# Design review: a helical minibinder for a DUF3887 protein

The target is a DUF3887 domain-containing protein from Microvirga. Its site is a face of β-strands bordered by loops and part of a helix, with aromatic and aliphatic side chains lying between charged ones.

Target sequence: MAAVLVSLLMTEVTLAQVGPHAVINVSQSLLSVYNARDAAALRELLAPDLQTKYSVEDLQLTLARCHGLTHEIERFSLPSWGARRYGFFGVYAENSVLEMVLEIDEDEKIIHWVITDDVTAKDQQCALGAMP

Starting binder, 77 residues: GVTKIDRDDIAMGGRYLAYQAAKQGREATDEEIREVIDEILEFRGIDLPEEEYEKIFRWLVKAVKRWEKRYRERLSQ

In silico complex, binder last:
Amino acid sequence: MAAVLVSLLMTEVTLAQVGPHAVINVSQSLLSVYNARDAAALRELLAPDLQTKYSVEDLQLTLARCHGLTHEIERFSLPSWGARRYGFFGVYAENSVLEMVLEIDEDEKIIHWVITDDVTAKDQQCALGAMP
Amino acid sequence: GVTKIDRDDIAMGGRYLAYQAAKQGREATDEEIREVIDEILEFRGIDLPEEEYEKIFRWLVKAVKRWEKRYRERLSQ
């Protein structure tokens, strides 16, 4: 009885905390599934409303557009500091350096993701989630 | 951890600061630029000699100014 109650309390405290490590951890998962072109695994990283919006087939098309821009990604930089659930990353790809915006929710699920050569552009070919 | 500061991290931290400053119609301050470096050093647990820190800072000031101009131009379109 006491062990179960302690576990539930620790879970609630954990869910209330999202720090700078969370967006870094999500970016590492994202890198893995991206280079594998694994749309089903990518979908698992998305917040529920994005999972409803995008089928696995939709995500396959998104990954294809993204890979047309980046090819394989070697690594991400550390994200920008100052935002808890938002990160601006450098994307170090085979022959290019690009910009990535990644935003997560309280459950560490992706709610906004863009890879681009120009974060200020109105049209983004490699993007998911809410409009900027 | 890592024994050397990753210049890619520094560059991208400065690039984001420049983007935010440009969006806000202002210039990034020296204090904000130092904060970019300091946060990366703290996160990675890196202790830089003062001379090396100041070289990185001077470089980053110039980089941020170039990126501010670029973002300002893009945003004005």

All structures and binding effects described here are computed predictions, and none comes from a laboratory measurement.

At the start, the binder's first helix crosses the strands, placing Met12 over target Gly90 and Tyr16 against target Phe88. Binder Asp8 and Arg15 form salt bridges with target Arg75 and Glu99. The second helix meets target Leu78 and Trp81, and the third reaches the target loop from Asp118 to Thr120. Each trial makes replacements in the parent sequence, meaning the best binder so far.

## Trial 1: Glu39Ile, Phe43Glu and Arg44Asp

In the second helix, Glu39 grazes target Trp81, Phe43 nestles among target His21, Ile24, Leu78 and Trp81, and Arg44 rests on that same leucine. Replacing all three is likely a major setback. The variant has no reliable predicted placement, plausibly because carboxylates now face a largely nonpolar patch.

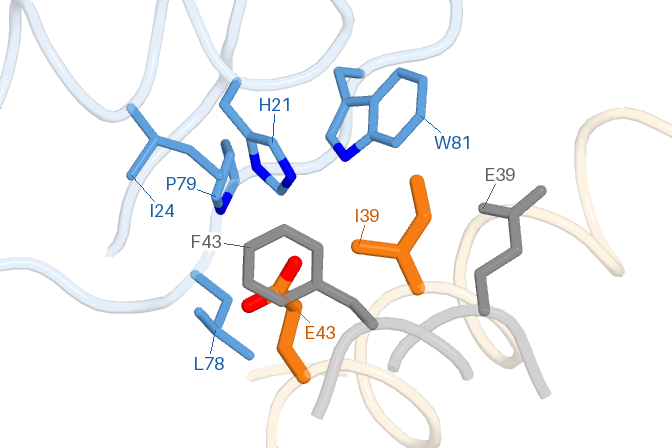
Phe43Glu and Glu39Ile near target His21, Ile24, Leu78 and Trp81, with old side chains gray, new ones orange and target residues blue. These views use one predicted model apiece and draw its polar contacts as dashes; some don't hold up in repeat predictions, and the text doesn't count them.

## Trial 2: Tyr16Phe, Gln24Glu and Asp30Lys

Binder Tyr16 lies against target Ser80, Tyr86 and Phe88, while binder Gln24 (first helix) and Asp30 (second) make no lasting contact. If these replacements go ahead, the parent sequence is expected to remain the better binder. The complex becomes uncertain, and the lost hydroxyl cannot be separated from the two charge changes.

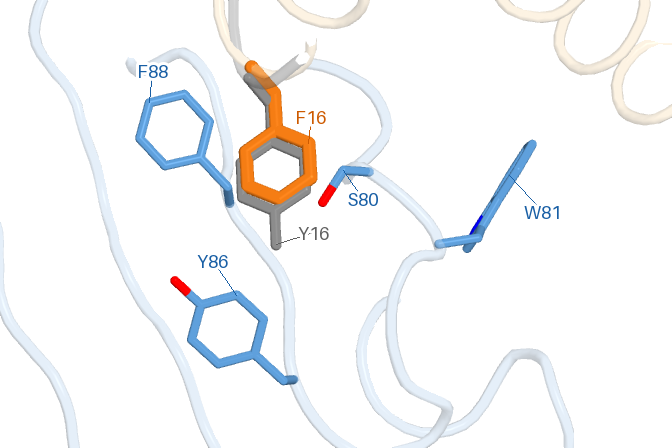
Tyr16Phe beside target Ser80, Trp81, Tyr86 and Phe88.

## Trial 3: Asp8Phe, Arg44Tyr and Arg74Ile

Binder Asp8 pairs with target Arg75 and makes a backbone hydrogen bond with target Tyr92. Binder Arg44 touches target Leu78, and third-helix Arg74 pairs with target Asp118. With these replacements, the binder is likely far poorer than the parent sequence. No dependable arrangement emerges, perhaps because two salt bridges disappear together.

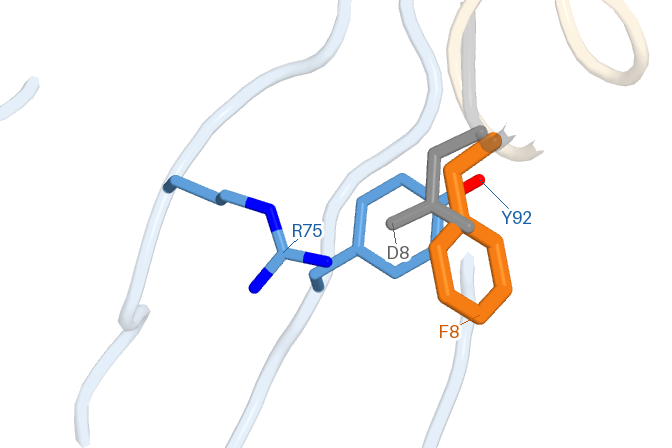
Asp8Phe beside target Arg75 and Tyr92.

## Trial 4: Tyr19Phe

First-helix Tyr19 leans on target loop residues Val119 and Thr120. Built into the parent sequence, Tyr19Phe is predicted to loosen binding sharply. The variant cannot be placed with confidence. Only a hydroxyl is removed, and it has no modelled hydrogen bond to the target, so the contacts do not explain the loss.

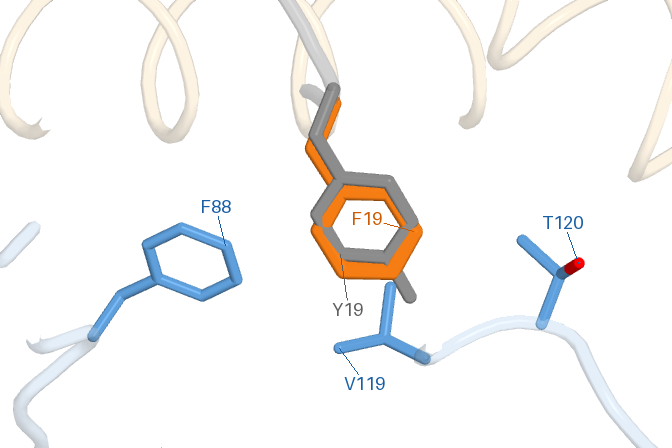
Tyr19Phe near target Phe88, Val119 and Thr120.

## Trial 5: Tyr16Thr, Ile40Trp and Arg74His

Binder Tyr16 covers target Tyr86 and Phe88, second-helix Ile40 touches target Leu78, and binder Arg74 pairs with target Asp118. This combination is likely a severe setback. The binding geometry is unresolved. A lost aromatic ring, crowding by tryptophan and a weakened charge pair could each contribute.

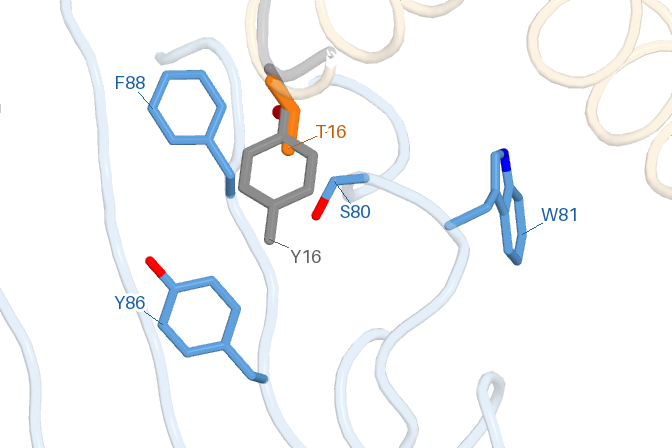
Tyr16Thr beside target Ser80, Trp81, Tyr86 and Phe88.

## Trial 6: Arg74Asn

Binder Arg74 lies along target Asp118 and Thr120, forming a salt bridge with the aspartate. If Arg74Asn goes ahead, the parent sequence is predicted to be much the better binder. No trustworthy complex results. Asparagine is short and neutral, which suggests that this loop rewards reach and positive charge, consistent with the earlier variants carrying isoleucine and histidine.

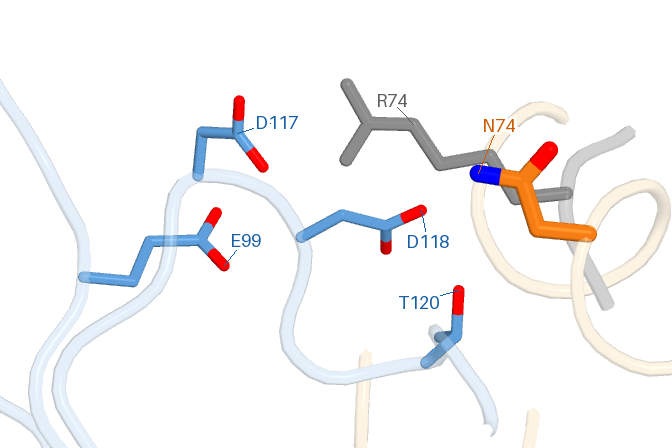
Arg74Asn near target Glu99, Asp117, Asp118 and Thr120.

## Trial 7: Tyr19Val and Arg44Leu

Binder Tyr19 meets target Val119 and Thr120, and binder Arg44 meets target Leu78. With both made aliphatic, the binder is likely much poorer than the parent sequence. Its position on the target is uncertain. Valine is short and disfavors helices, a possible cause, though neither replacement is tested alone.

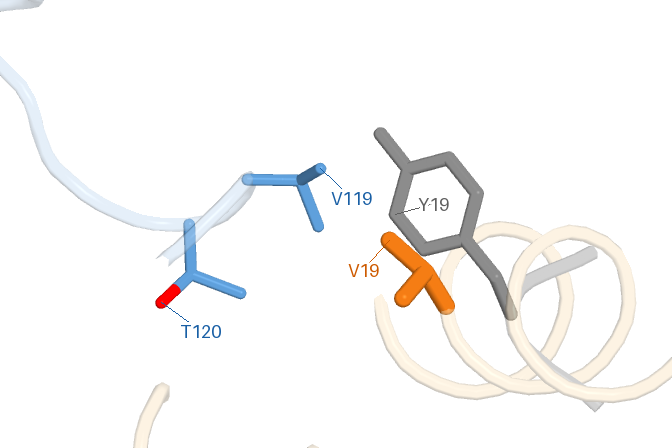
Tyr19Val beside target Val119 and Thr120.

## Trial 8: Asp9Trp and Met12Phe

First-helix Asp9 hydrogen-bonds to the backbone of target Leu78, while binder Met12 covers target Ser77, Gly90 and Tyr92. Introduced into the parent sequence, the pair is expected to weaken binding greatly. The variant finds no convincing placement. Tryptophan probably fits poorly where a small acceptor meets the backbone, although phenylalanine may share the blame.

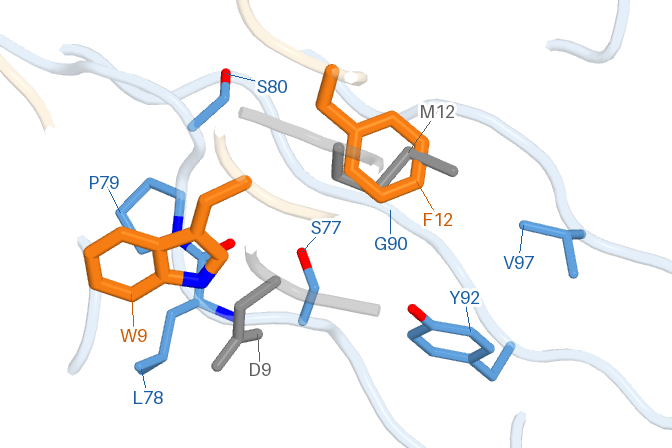
Met12Phe and Asp9Trp near target Ser77, Leu78, Gly90 and Tyr92.

## Trial 9: Ile5Val and Glu42Ala

The parent sequence is still the starting design, in which neither first-helix Ile5 nor second-helix Glu42 touches the target consistently. Shortening both is likely a large improvement, and both replacements carry forward.

Binder Val5 just brushes target Arg75, binder Asp8 now packs against that arginine, and binder Met12 reaches target Phe88. Binder Lys4 also comes near target Arg75, a potentially repulsive pairing. These modest changes hardly explain so large a gain. Alanine may stabilize the second helix, or the first may seat better.

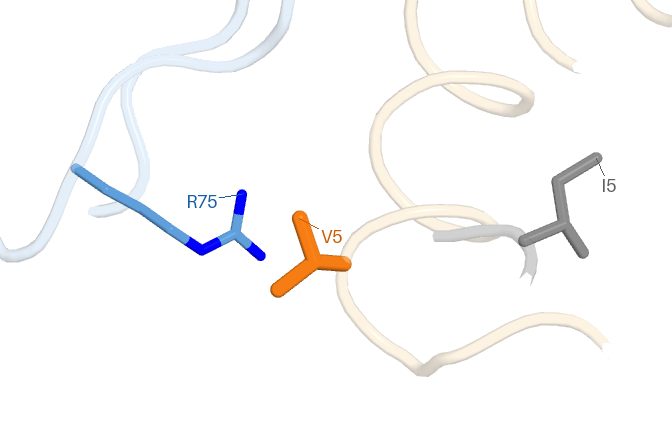
Ile5Val beside target Arg75.

## Trial 10: Val5Glu and Tyr19Leu

Binder Val5 skims target Arg75, and binder Tyr19 rests on target Val119 and Thr120. If both replacements go ahead, the parent sequence is expected to be roughly matched as a binder, so neither is kept.

Binder Glu5 lies against target Arg75, and binder Asp9 gains a salt bridge to it and contact with target Ser77. Binder Leu19 retains only target Val119. Gains and losses may cancel, or both replacements may be nearly neutral.

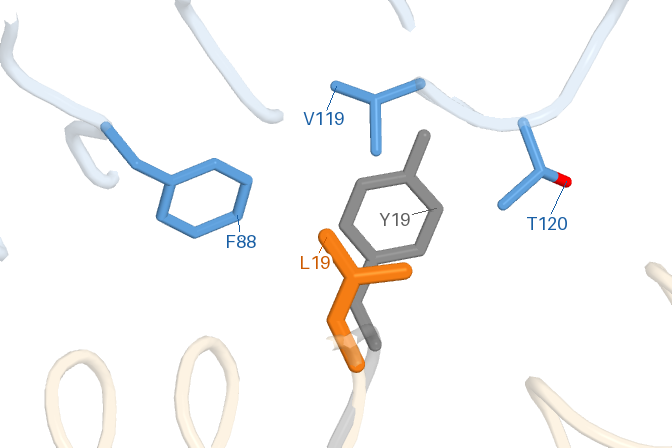
Tyr19Leu near target Phe88, Val119 and Thr120.

## Trial 11: Glu39Asn

Second-helix Glu39 sits against target Trp81. With Glu39Asn, the binder is likely better than the parent sequence, and the replacement is kept. Asn39 holds the same contact, and neighboring binder Ile40 now meets the tryptophan too. A shorter, uncharged side chain may let the helix settle more snugly against the ring.

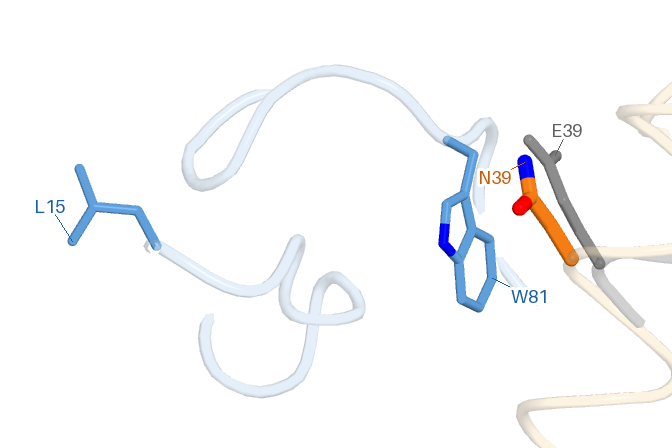
Glu39Asn near target Leu15 and Trp81.

## Trial 12: Met12Trp, Tyr19Leu and Arg44Tyr

Binder Met12 spans target Ser77, Phe88, Gly90 and Tyr92. Binder Tyr19 touches target Val119 and Thr120, and binder Arg44 touches target Leu78. Engineered into the parent sequence, these replacements are predicted to tighten binding, and all three carry forward.

Trp12 keeps methionine's partners, adds target Phe89, Val97 and Glu99, and hydrogen-bonds to target Tyr92. Binder Leu19 meets target Phe88 and Val119, while binder Tyr44 stays on target Leu78. Binder Lys4 and Val5 no longer engage target Arg75, and binder Ile40 leaves target Leu78. The indole plausibly fills the space above target Gly90, which has no side chain, but the gain belongs to the three replacements together.

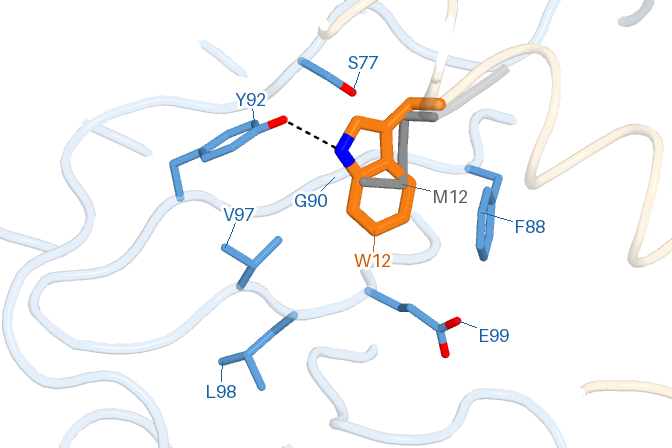
Met12Trp among target Ser77, Phe88, Gly90, Tyr92, Val97 and Glu99.

## Trial 13: Tyr16Phe, Asn39Glu and Tyr44Arg

Binder Tyr16 contacts target Ser80, Tyr86 and Phe88, while binder Asn39 and Tyr44 contact target Trp81 and Leu78, respectively. This set is likely a setback. Each new side chain keeps those partners, and Glu39 adds a hydrogen bond to target Trp81. However, binder Asp9 loses its bond to the backbone of target Leu78, which may contribute to the decline.

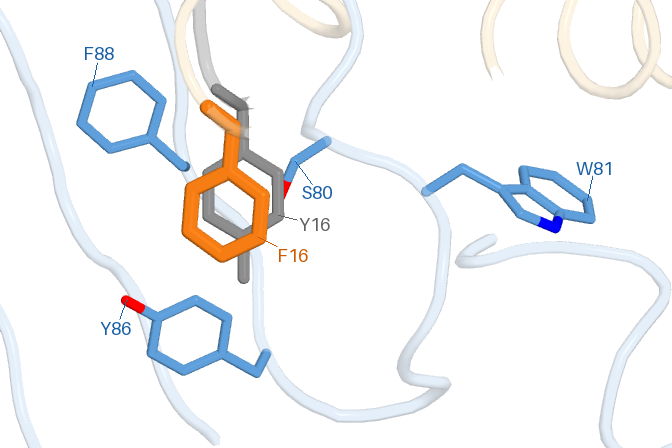
Tyr16Phe beside target Ser80, Trp81, Tyr86 and Phe88.

## Trial 14: Asn39Glu and Tyr44Arg

Here only binder Asn39, on target Trp81, and binder Tyr44, on target Leu78, return to their starting identities. If this goes ahead, the parent sequence is predicted to remain the better binder. Both contacts persist, but binder Ile40 loses target Trp81, mirroring trial 11 and suggesting that position 39 bears some of the cost. The pair is unfavorable even without Tyr16Phe, so the value of that hydroxyl remains unclear.

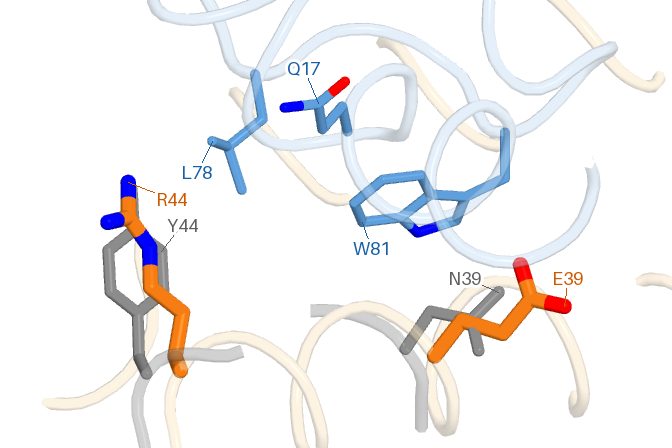
Tyr44Arg and Asn39Glu near target Gln17, Leu78 and Trp81.

## Trial 15: Asp9Glu

Binder Asp9 rests against target Leu78 and hydrogen-bonds to its backbone. With Asp9Glu, the binder is likely far poorer than the parent sequence.

Glu9 keeps that bond, touches target Ser77 and forms a salt bridge with target Arg75. Meanwhile, binder Asp8 loses its own bridge to that arginine and its packing against target Tyr92. The extra methylene seems to gain contacts at its neighbor's expense, so even a replacement that conserves charge can disturb a polar network.

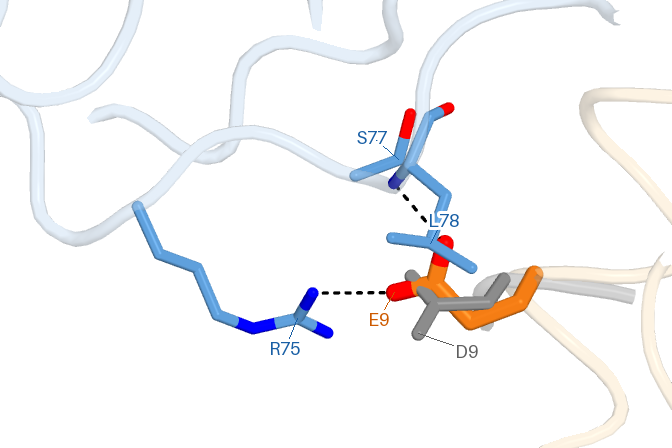
Asp9Glu beside target Arg75, Ser77 and Leu78.

## Trial 16: Asp9Gly and Leu19Val

Binder Asp9 holds the backbone of target Leu78, and binder Leu19 spans target Phe88 and Val119. Placed in the parent sequence, these smaller residues are expected to loosen binding substantially.

Gly9 scarcely reaches target Leu78, and Val19 keeps only target Val119. Binder Trp12 stops packing against target Tyr92, and binder Arg15 loses target Glu99, salt bridge included. Both new residues have less reach and suit helices less well, so the first helix may be unsettled along its length.

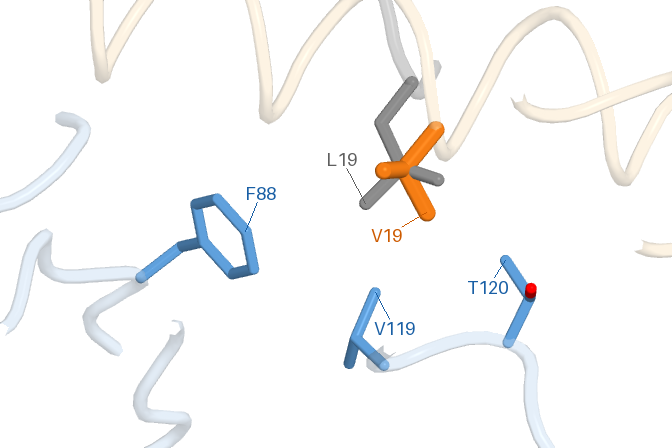
Leu19Val near target Phe88, Val119 and Thr120.

## Trial 17: Trp12Phe, Leu19Tyr and Ile37Val

Binder Trp12 covers the strands and hydrogen-bonds to target Tyr92, binder Leu19 meets target Phe88 and Val119, and second-helix Ile37 has no persistent target contact. This combination is likely a large setback.

Phe12 retains most of the packing but loses the hydrogen bond and target Glu99. Tyr19 trades target Phe88 for Thr120, and binder Ile40 regains target Leu78. Loss of the indole is a plausible cause, though it is not isolated.

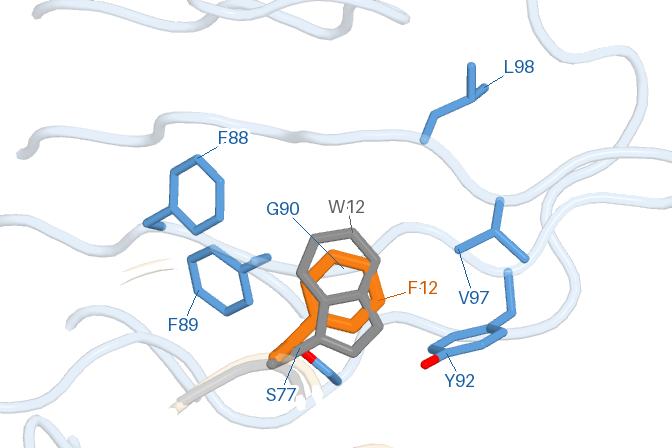
Trp12Phe among target Ser77, Phe88, Phe89, Gly90, Tyr92 and Val97.

## The resulting design and what the target wants

The best design overall comes from trial 12 and carries Ile5Val, Met12Trp, Tyr19Leu, Glu39Asn, Glu42Ala and Arg44Tyr. It is predicted to bind far better than the start, with a confidently modelled interface.

Final sequence: GVTKVDRDDIAWGGRYLALQAAKQGREATDEEIREVIDNILAFYGIDLPEEEYEKIFRWLVKAVKRWEKRYRERLSQ

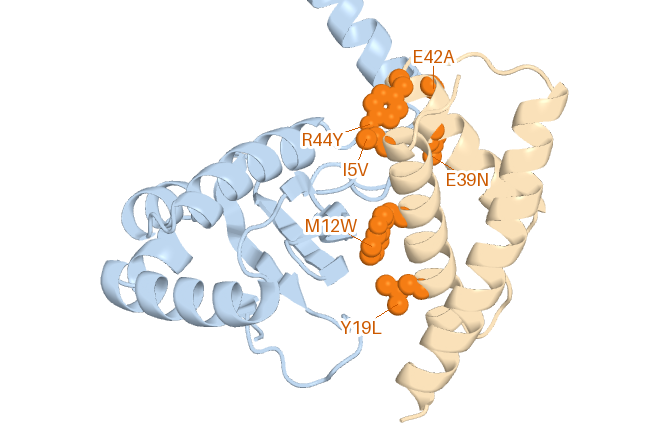
The whole final complex, with the target pale blue, the binder pale orange and side chains that differ from the start as orange spheres.

On the binder's first helix, the predictions favor a row of bulky side chains: Trp12 over target Gly90, Tyr16 against target Tyr86 and Phe88, and Leu19 against target Phe88 and Val119. Polar anchors accompany them, with binder Asp8 paired to target Arg75, a short Asp9 at the backbone of target Leu78, and binder Arg15 paired to target Glu99.

On the second helix, they favor uncharged Asn39, Ile40, Phe43 and Tyr44 around target Leu78 and Trp81. On the third, they favor a long, positive Arg74 opposite target Asp118. Binder Tyr71 hydrogen-bonds to target Glu99 and joins binder Leu75 on target Thr120, though these two, like Arg15, are never varied. Binder Val5 and Ala42 are worth keeping as a pair despite their minimal direct contact.

The predictions argue most directly against lengthening binder Asp9, replacing Arg74 with asparagine, keeping glutamate at position 39 and, in the starting design, placing phenylalanine at 19. With less certainty, because the replacements come in groups, they also disfavor acids at binder positions 43 and 44, glycine or tryptophan at 9, phenylalanine at 8 or 12, threonine at 16 and valine at 19.